The target is a peptidoglycan binding-like domain-containing protein from Campylobacterales: MKQREAKVSFQALSMGESGTMVYIVQKILNTIGYELKEDGIFSFKTQKAVKEFQETKDTLLVDGIVGYKTMKAIDEMSSISQIDK

The starting nanobody, numbered sequentially along its chain, is: QVQLVESGGGLVQAGASLRLSCAASGSLSGIKIPRAGWYRQAPGKQRELVAAINTFGDYINYADSVKGRFTISRDRAKNMVYLQMNSLKPEDTAVYYCNFKLLTRRNLEDSWGQGTQVTVSS

The predicted pose of the binder on its target:
Amino acid sequence: MKQREAKVSFQALSMGESGTMVYIVQKILNTIGYELKEDGIFSFKTQKAVKEFQETKDTLLVDGIVGYKTMKAIDEMSSISQIDK
Amino acid sequence: QVQLVESGGGLVQAGASLRLSCAASGSLSGIKIPRAGWYRQAPGKQRELVAAINTFGDYINYADSVKGRFTISRDRAKNMVYLQMNSLKPEDTAVYYCNFKLLTRRNLEDSWGQGTQVTVSS
Repeated sequence: MKQREAKVSFQALSMGESGTMVYIVQKILNTIGYELKEDGIFSFKTQKAVKEFQETKDTLLVDGIVGYKTMKAIDEMSSISQIDK
Repeated sequence: QVQLVESGGGLVQAGASLRLSCAASGSLSGIKIPRAGWYRQAPGKQRELVAAINTFGDYINYADSVKGRFTISRDRAKNMVYLQMNSLKPEDTAVYYCNFKLLTRRNLEDSWGQGTQVTVSS
């Protein structure tokens, strides 16, 4: 089940790509606090933010590529509410 | 466990400058700091953002009331965040708090210092 979902249904995002999915990744990383330009262009800074996030997880390869596991982990983390004081 | 300590506050006359420093102490192993910032709270008012800076140092957000007068900077290697406050005005009087957004293995958390008082007399 997990392998089927990760390998078949999700296209990885990496440096040099652009589009709506890249824009969505940038928005989600920004809820975590990375404050990337939300331009839908997977640039060097987007890659650095992905690598930094991957470094915090035992289960992720630090490759700067947003595959299924990385996307799931980013989405799970972004759902945590933050309240400014 | 990460603890933040602010320093550099004090009583100054209008037009003076102050530099606030924020140091993180404790274990930072496995922790990333995507965003850090300074907030302030004057008596009877809500805490407000003064300035924020991302992990890259290339996105900086200032409150309109401090633009051109305050500068935020960050030393990632030392886990330090600074606020240079120039041309201080009485309305800048407040307790200033530093804030680190901590990305841990399991959580996204805000860490706050205890605050440092800045008082600007006319």

All structures and outcomes here are computed predictions, not experimental measurements.

## Mutant 1

After Pro34Ala + Arg35Gly + Leu108Tyr, how well does this binder bind?

Far less well, according to the prediction. In the baseline, Pro34 rests on target Gly33 and Tyr34, Arg35 forms a salt bridge with target Glu35, and Leu108 meets target Ile32. The mutant cannot be placed reliably, and no single swap can be blamed.

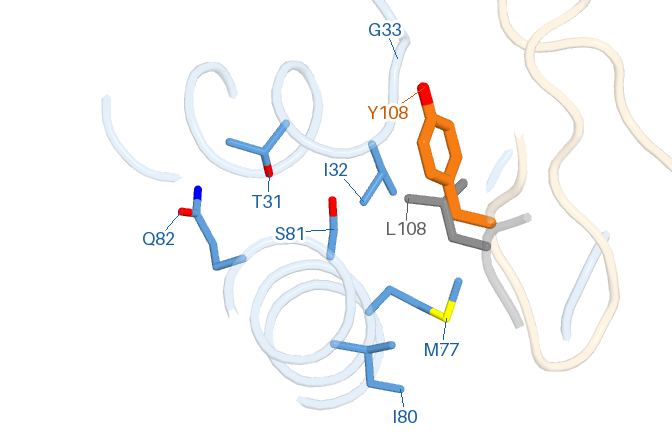
Leu108Tyr, with the old side chain gray, the new one orange and target residues, including Ile32 and Met77, blue. Each close-up shows one of several predicted models, with close polar atoms joined by dashes; the text goes by what most predictions agree on, which may be fewer bonds.

## Mutant 2

How does Phe56Tyr alter the interaction with the target?

The predicted interaction is diminished. Phe56 in CDR2 nestles among target Tyr34, Leu36, Lys48 and Ala49. The mutant's position is uncertain, but this largely nonpolar contact may accommodate a hydroxyl poorly.

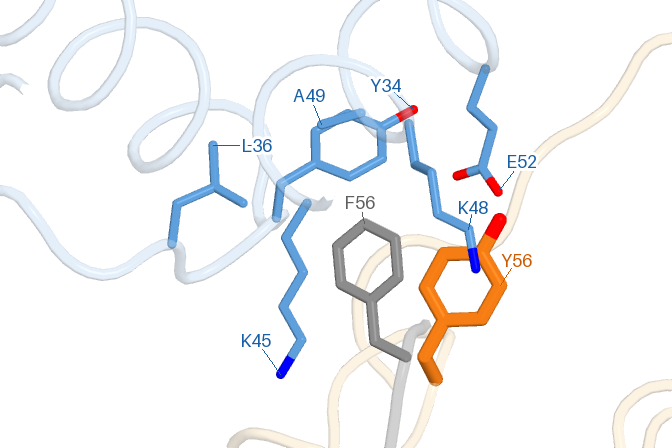
Phe56Tyr overlaid on the baseline pose, near target Tyr34, Leu36 and Lys48.

## Mutant 3

Does Leu108Phe make this a better or a worse binder?

A better one, as modelled, and it becomes the baseline. Leu108 in CDR3 packs only against target Ile32, while phenylalanine also reaches Met77 and Ser81, probably covering more hydrophobic surface. Elsewhere, binder Pro34 gains contact with target Ile32, and binder Thr55 loses its hydrogen bond to target Glu52.

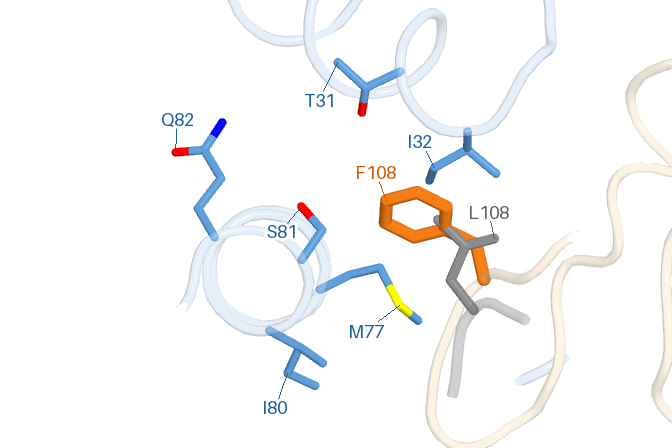
Leu108Phe beside target Ile32, Met77 and Ser81.

## Mutant 4

Is Asn54Ile + Arg105Pro + Arg106Pro likely to gain or lose affinity?

It is expected to lose a great deal. Binder Asn54 and Arg105 hydrogen-bond through backbone groups with target Tyr34 and Lys57, respectively. Arg105 also pairs with target Asp58, while Arg106 only grazes the surface. No dependable complex emerges, perhaps because these polar links are removed or adjacent prolines distort CDR3.

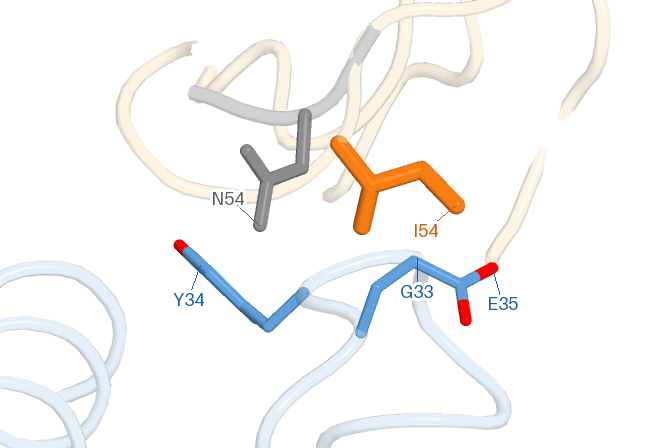
Asn54Ile overlaid on the baseline pose, near target Tyr34 and Glu35.

## Mutant 5

Is Tyr59Pro predicted to strengthen or weaken binding?

It is predicted to weaken it greatly. Tyr59 lies against target Glu35, whereas proline makes no lasting contact. Binder Thr55 and Ile60 gain contacts, but Asn54 loses its hydrogen bond to target Tyr34 and Phe56 its packing there, suggesting that proline reshapes CDR2.

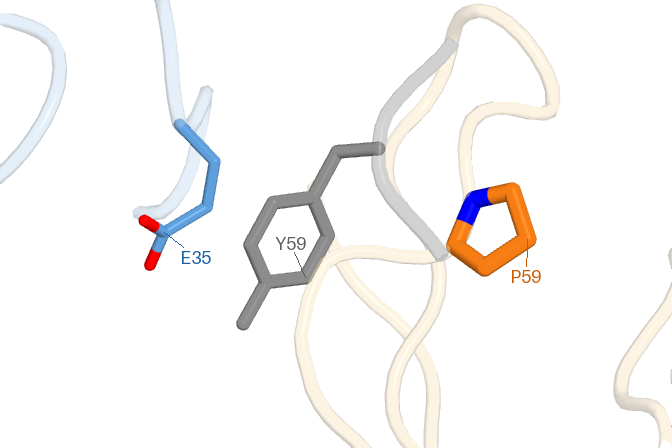
Tyr59Pro beside target Glu35.

## Mutant 6

After Asp58Glu, how well does this binder bind?

Much less well, as computed. Asp58 in CDR2 forms a salt bridge with target Lys45. Glutamate keeps the charge, yet the mutant finds no convincing fit, so the shorter reach may matter.

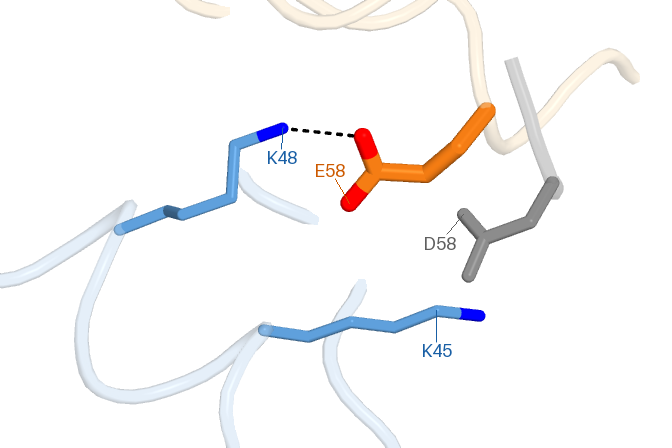
Asp58Glu near target Lys45 and Lys48.

## Mutant 7

How does Pro34Ser alter the interaction?

The modelled interaction is sharply diminished. Pro34 in CDR1 sits against target Ile32, Gly33 and Tyr34. With serine the binding arrangement is unresolved, possibly because proline supplies both a nonpolar face and a rigid backbone.

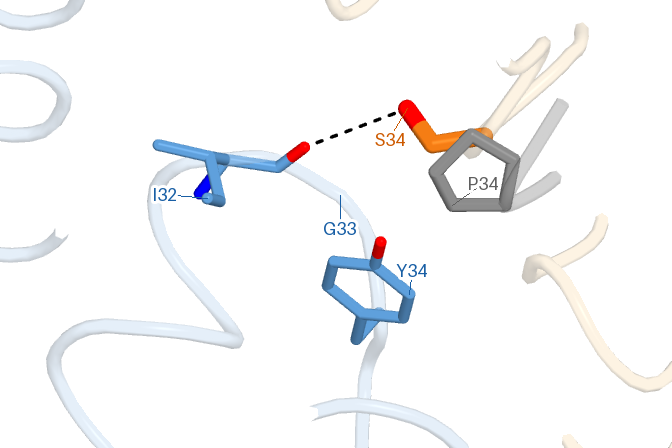
Pro34Ser beside target Ile32, Gly33 and Tyr34.

## Mutant 8

Does Leu103Arg make this a better or a worse binder?

A far worse one, by prediction. Leu103 in CDR3 occupies a mostly hydrophobic patch formed by target Ile32, Tyr34, Phe53 and Thr56. Burying a long, charged side chain there is probably costly, and the mutant has no reliable placement.

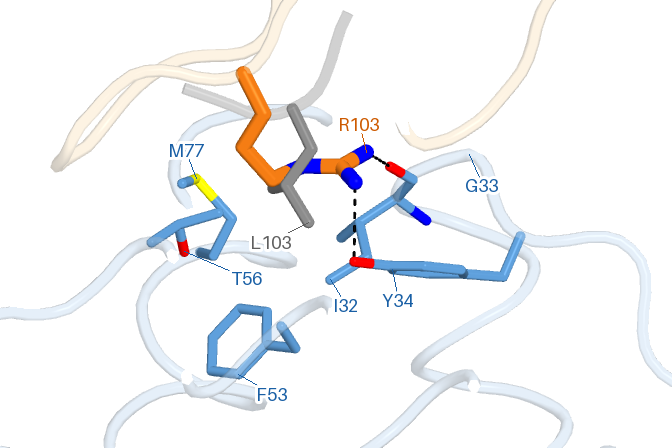
Leu103Arg among target Ile32, Tyr34, Phe53 and Thr56.

## Mutant 9

Is Thr55Arg + Lys101Arg + Asn107Gly likely to gain or lose affinity?

It is expected to gain, and all three swaps enter the baseline. Arg55 keeps threonine's contact with target Tyr34 and adds a salt bridge to Glu52. Where Lys101 only brushes the target, Arg101 hydrogen-bonds to the backbone of its Thr31 and Ile32. Binder position 107 stays peripheral. The arginines' reach plausibly helps, though no swap is tested alone.

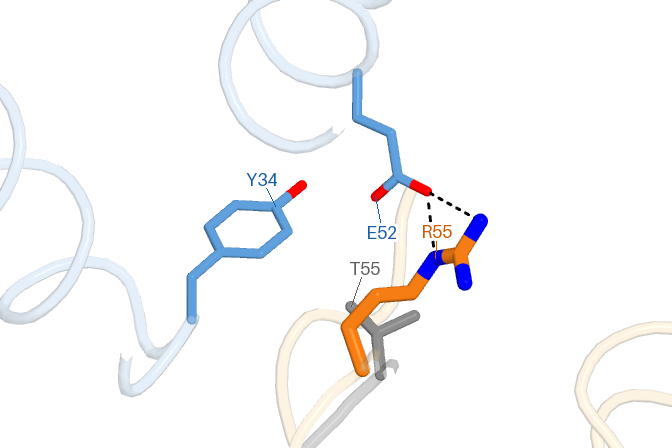
Thr55Arg beside target Tyr34 and Glu52.

## Mutant 10

Is Arg101Phe predicted to strengthen or weaken binding?

It is predicted to weaken it severely. A phenyl ring cannot donate the hydrogen bonds that Arg101 offers target Thr31 and Ile32, which may explain why no clear complex results.

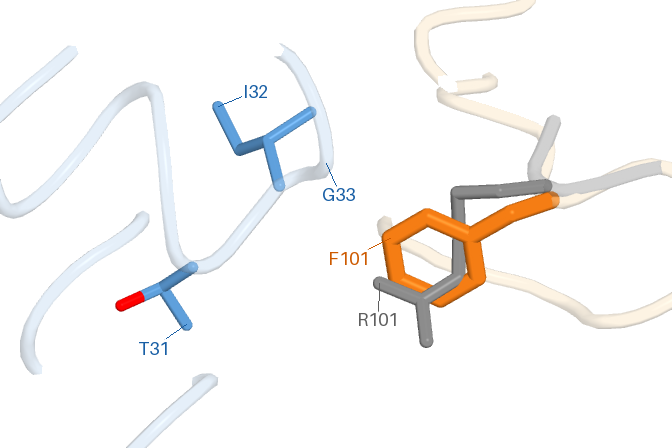
Arg101Phe overlaid on the baseline pose, near target Thr31 and Ile32.

## Mutant 11

After Lys32Arg, how well does this binder bind?

Far less well, as modelled. Lys32 in CDR1 lies along target Glu52 and forms a salt bridge with Glu55. Arginine preserves the charge but leaves the placement uncertain; its broader tip may fit poorly.

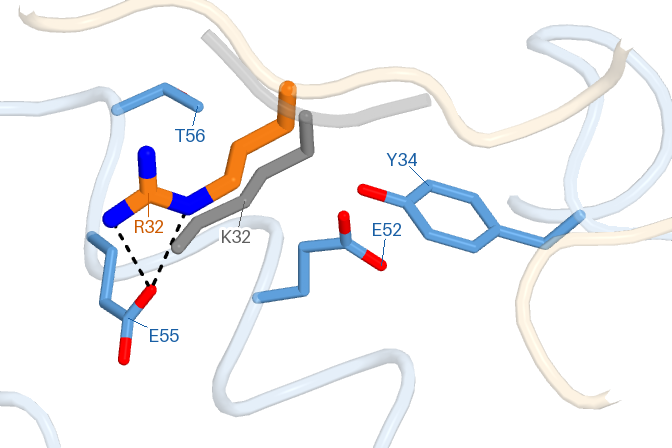
Lys32Arg near target Glu52, Glu55 and Thr56.

## Mutant 12

How does Pro34Phe alter the interaction?

The predicted interaction is greatly diminished. Proline fits against target Gly33 and Tyr34, while the mutant has no well-defined fit. Since small serine and bulky phenylalanine both fare badly, proline's particular shape probably matters.

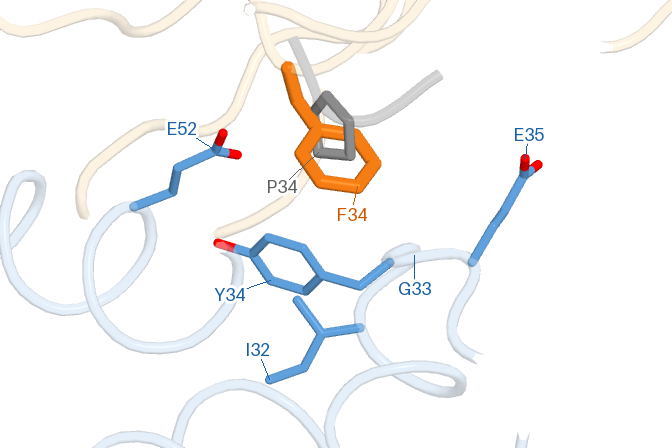
Pro34Phe beside target Gly33, Tyr34 and Glu35.

## Mutant 13

Does Gly107Asp make this a better or a worse binder?

A much worse one, as computed. Both residues merely skim the target near its Met77. However, binder Thr104 loses a backbone hydrogen bond to target Lys57, and binder Phe56 loses its packing against target Tyr34, hinting at an indirect effect through CDR3's shape.

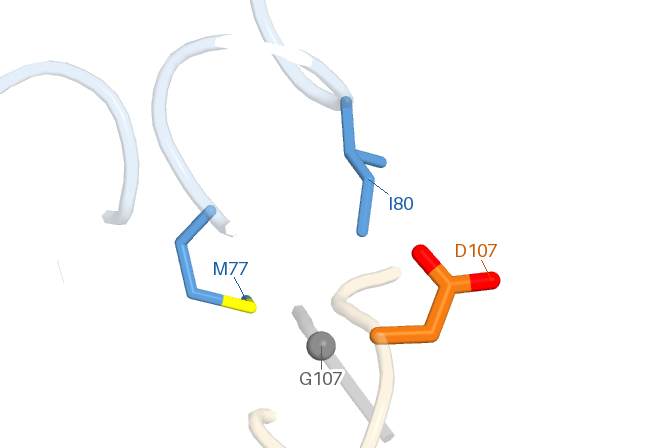
Gly107Asp near target Met77 and Ile80.

## Mutant 14

Is Gly30Val likely to gain or lose affinity?

A large loss is expected. Gly30 in CDR1 scarcely reaches target Thr56, and the mutant cannot be positioned with confidence. Contacts do not explain this, though the loop may need glycine's backbone freedom.

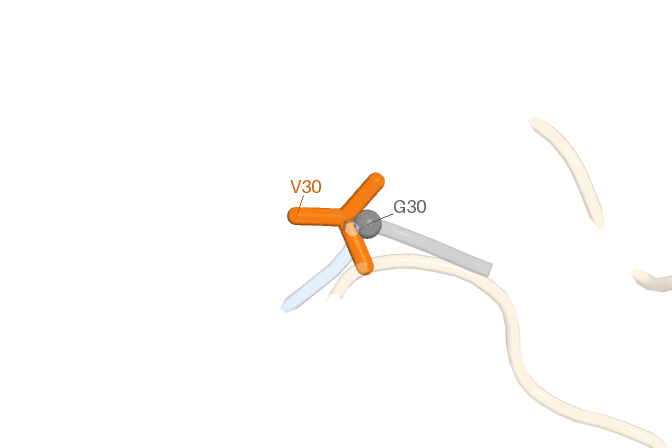
Gly30Val overlaid on the baseline pose, with no target residue close enough to show.

## Mutant 15

Is Gly107Arg predicted to strengthen or weaken binding?

It is predicted to weaken it sharply. Gly107 only brushes target Lys57 and Met77, and arginine yields no trustworthy complex. With both charges faring badly, this part of CDR3 may prefer a compact, neutral residue.

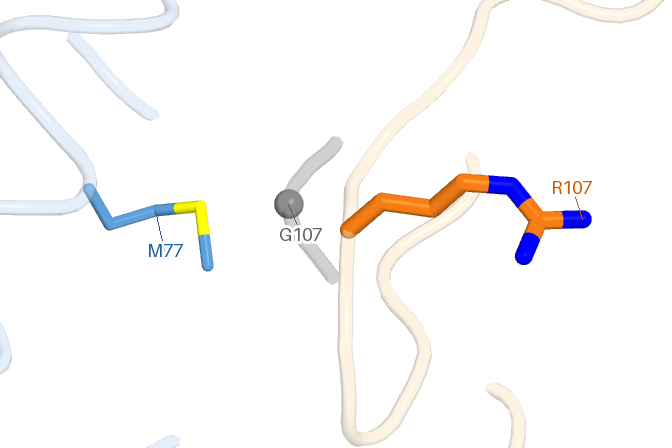
Gly107Arg near target Met77.

## Mutant 16

After Arg35Lys, how well does this binder bind?

Better, according to the prediction, and the swap joins the baseline. Lysine in CDR1 retains the salt bridge to target Glu35 and now packs against it too, so the slimmer side chain may sit more snugly. Binder Arg55 also gains contact with target Lys48.

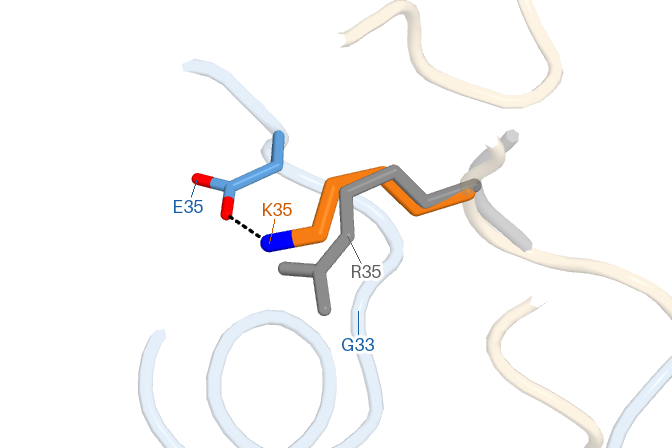
Arg35Lys beside target Gly33 and Glu35.

## Mutant 17

How does Pro34Ile + Arg101Tyr + Arg105Leu alter the interaction?

The computed interaction is greatly diminished. The swaps remove the proline against target Gly33 and Tyr34, the arginine bonded to target Thr31 and Ile32, and the charge paired with target Asp58. Any could contribute, and the mutant's placement is unresolved.

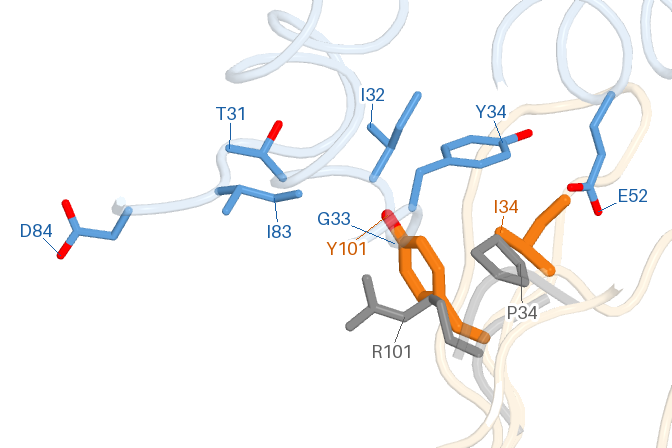
Pro34Ile + Arg101Tyr near target Thr31, Ile32, Gly33 and Tyr34.

## What the predictions favor

The best design carries Arg35Lys + Thr55Arg + Lys101Arg + Asn107Gly + Leu108Phe and is predicted to bind far better than the start: QVQLVESGGGLVQAGASLRLSCAASGSLSGIKIPKAGWYRQAPGKQRELVAAINRFGDYINYADSVKGRFTISRDRAKNMVYLQMNSLKPEDTAVYYCNFRLLTRRGFEDSWGQGTQVTVSS

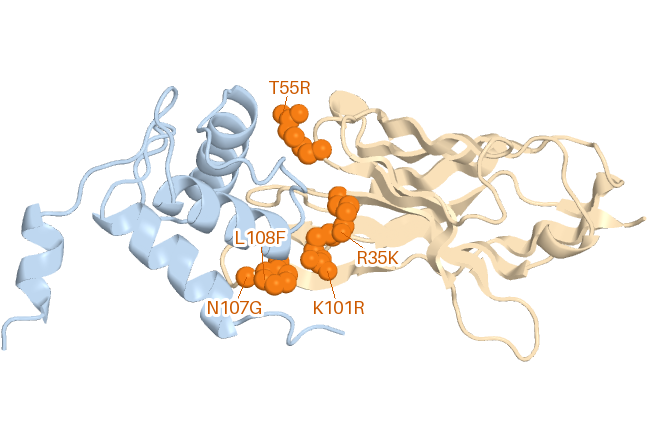
The final complex, with the target pale blue, the binder pale orange and the changed side chains as orange spheres.

The predictions favor nonpolar side chains around target Ile32 and Tyr34, supplied by binder Pro34, Phe56, Leu103 and Phe108. Complementary charges surround them: binder Lys32, Lys35, Arg55 and Arg105 pair with target Glu55, Glu35, Glu52 and Asp58, respectively, and binder Asp58 pairs with target Lys45. Binder Asn54 and Arg101 hydrogen-bond to the target's backbone, while Tyr59 covers target Glu35.

They disfavor replacing binder Pro34, adding a hydroxyl at 56, placing charge at 103 or 107, and introducing valine at 30, proline at 59 or phenylalanine at 101. Matching charge alone is not enough: lysine is preferred to arginine at 32 and 35, and aspartate to glutamate at 58.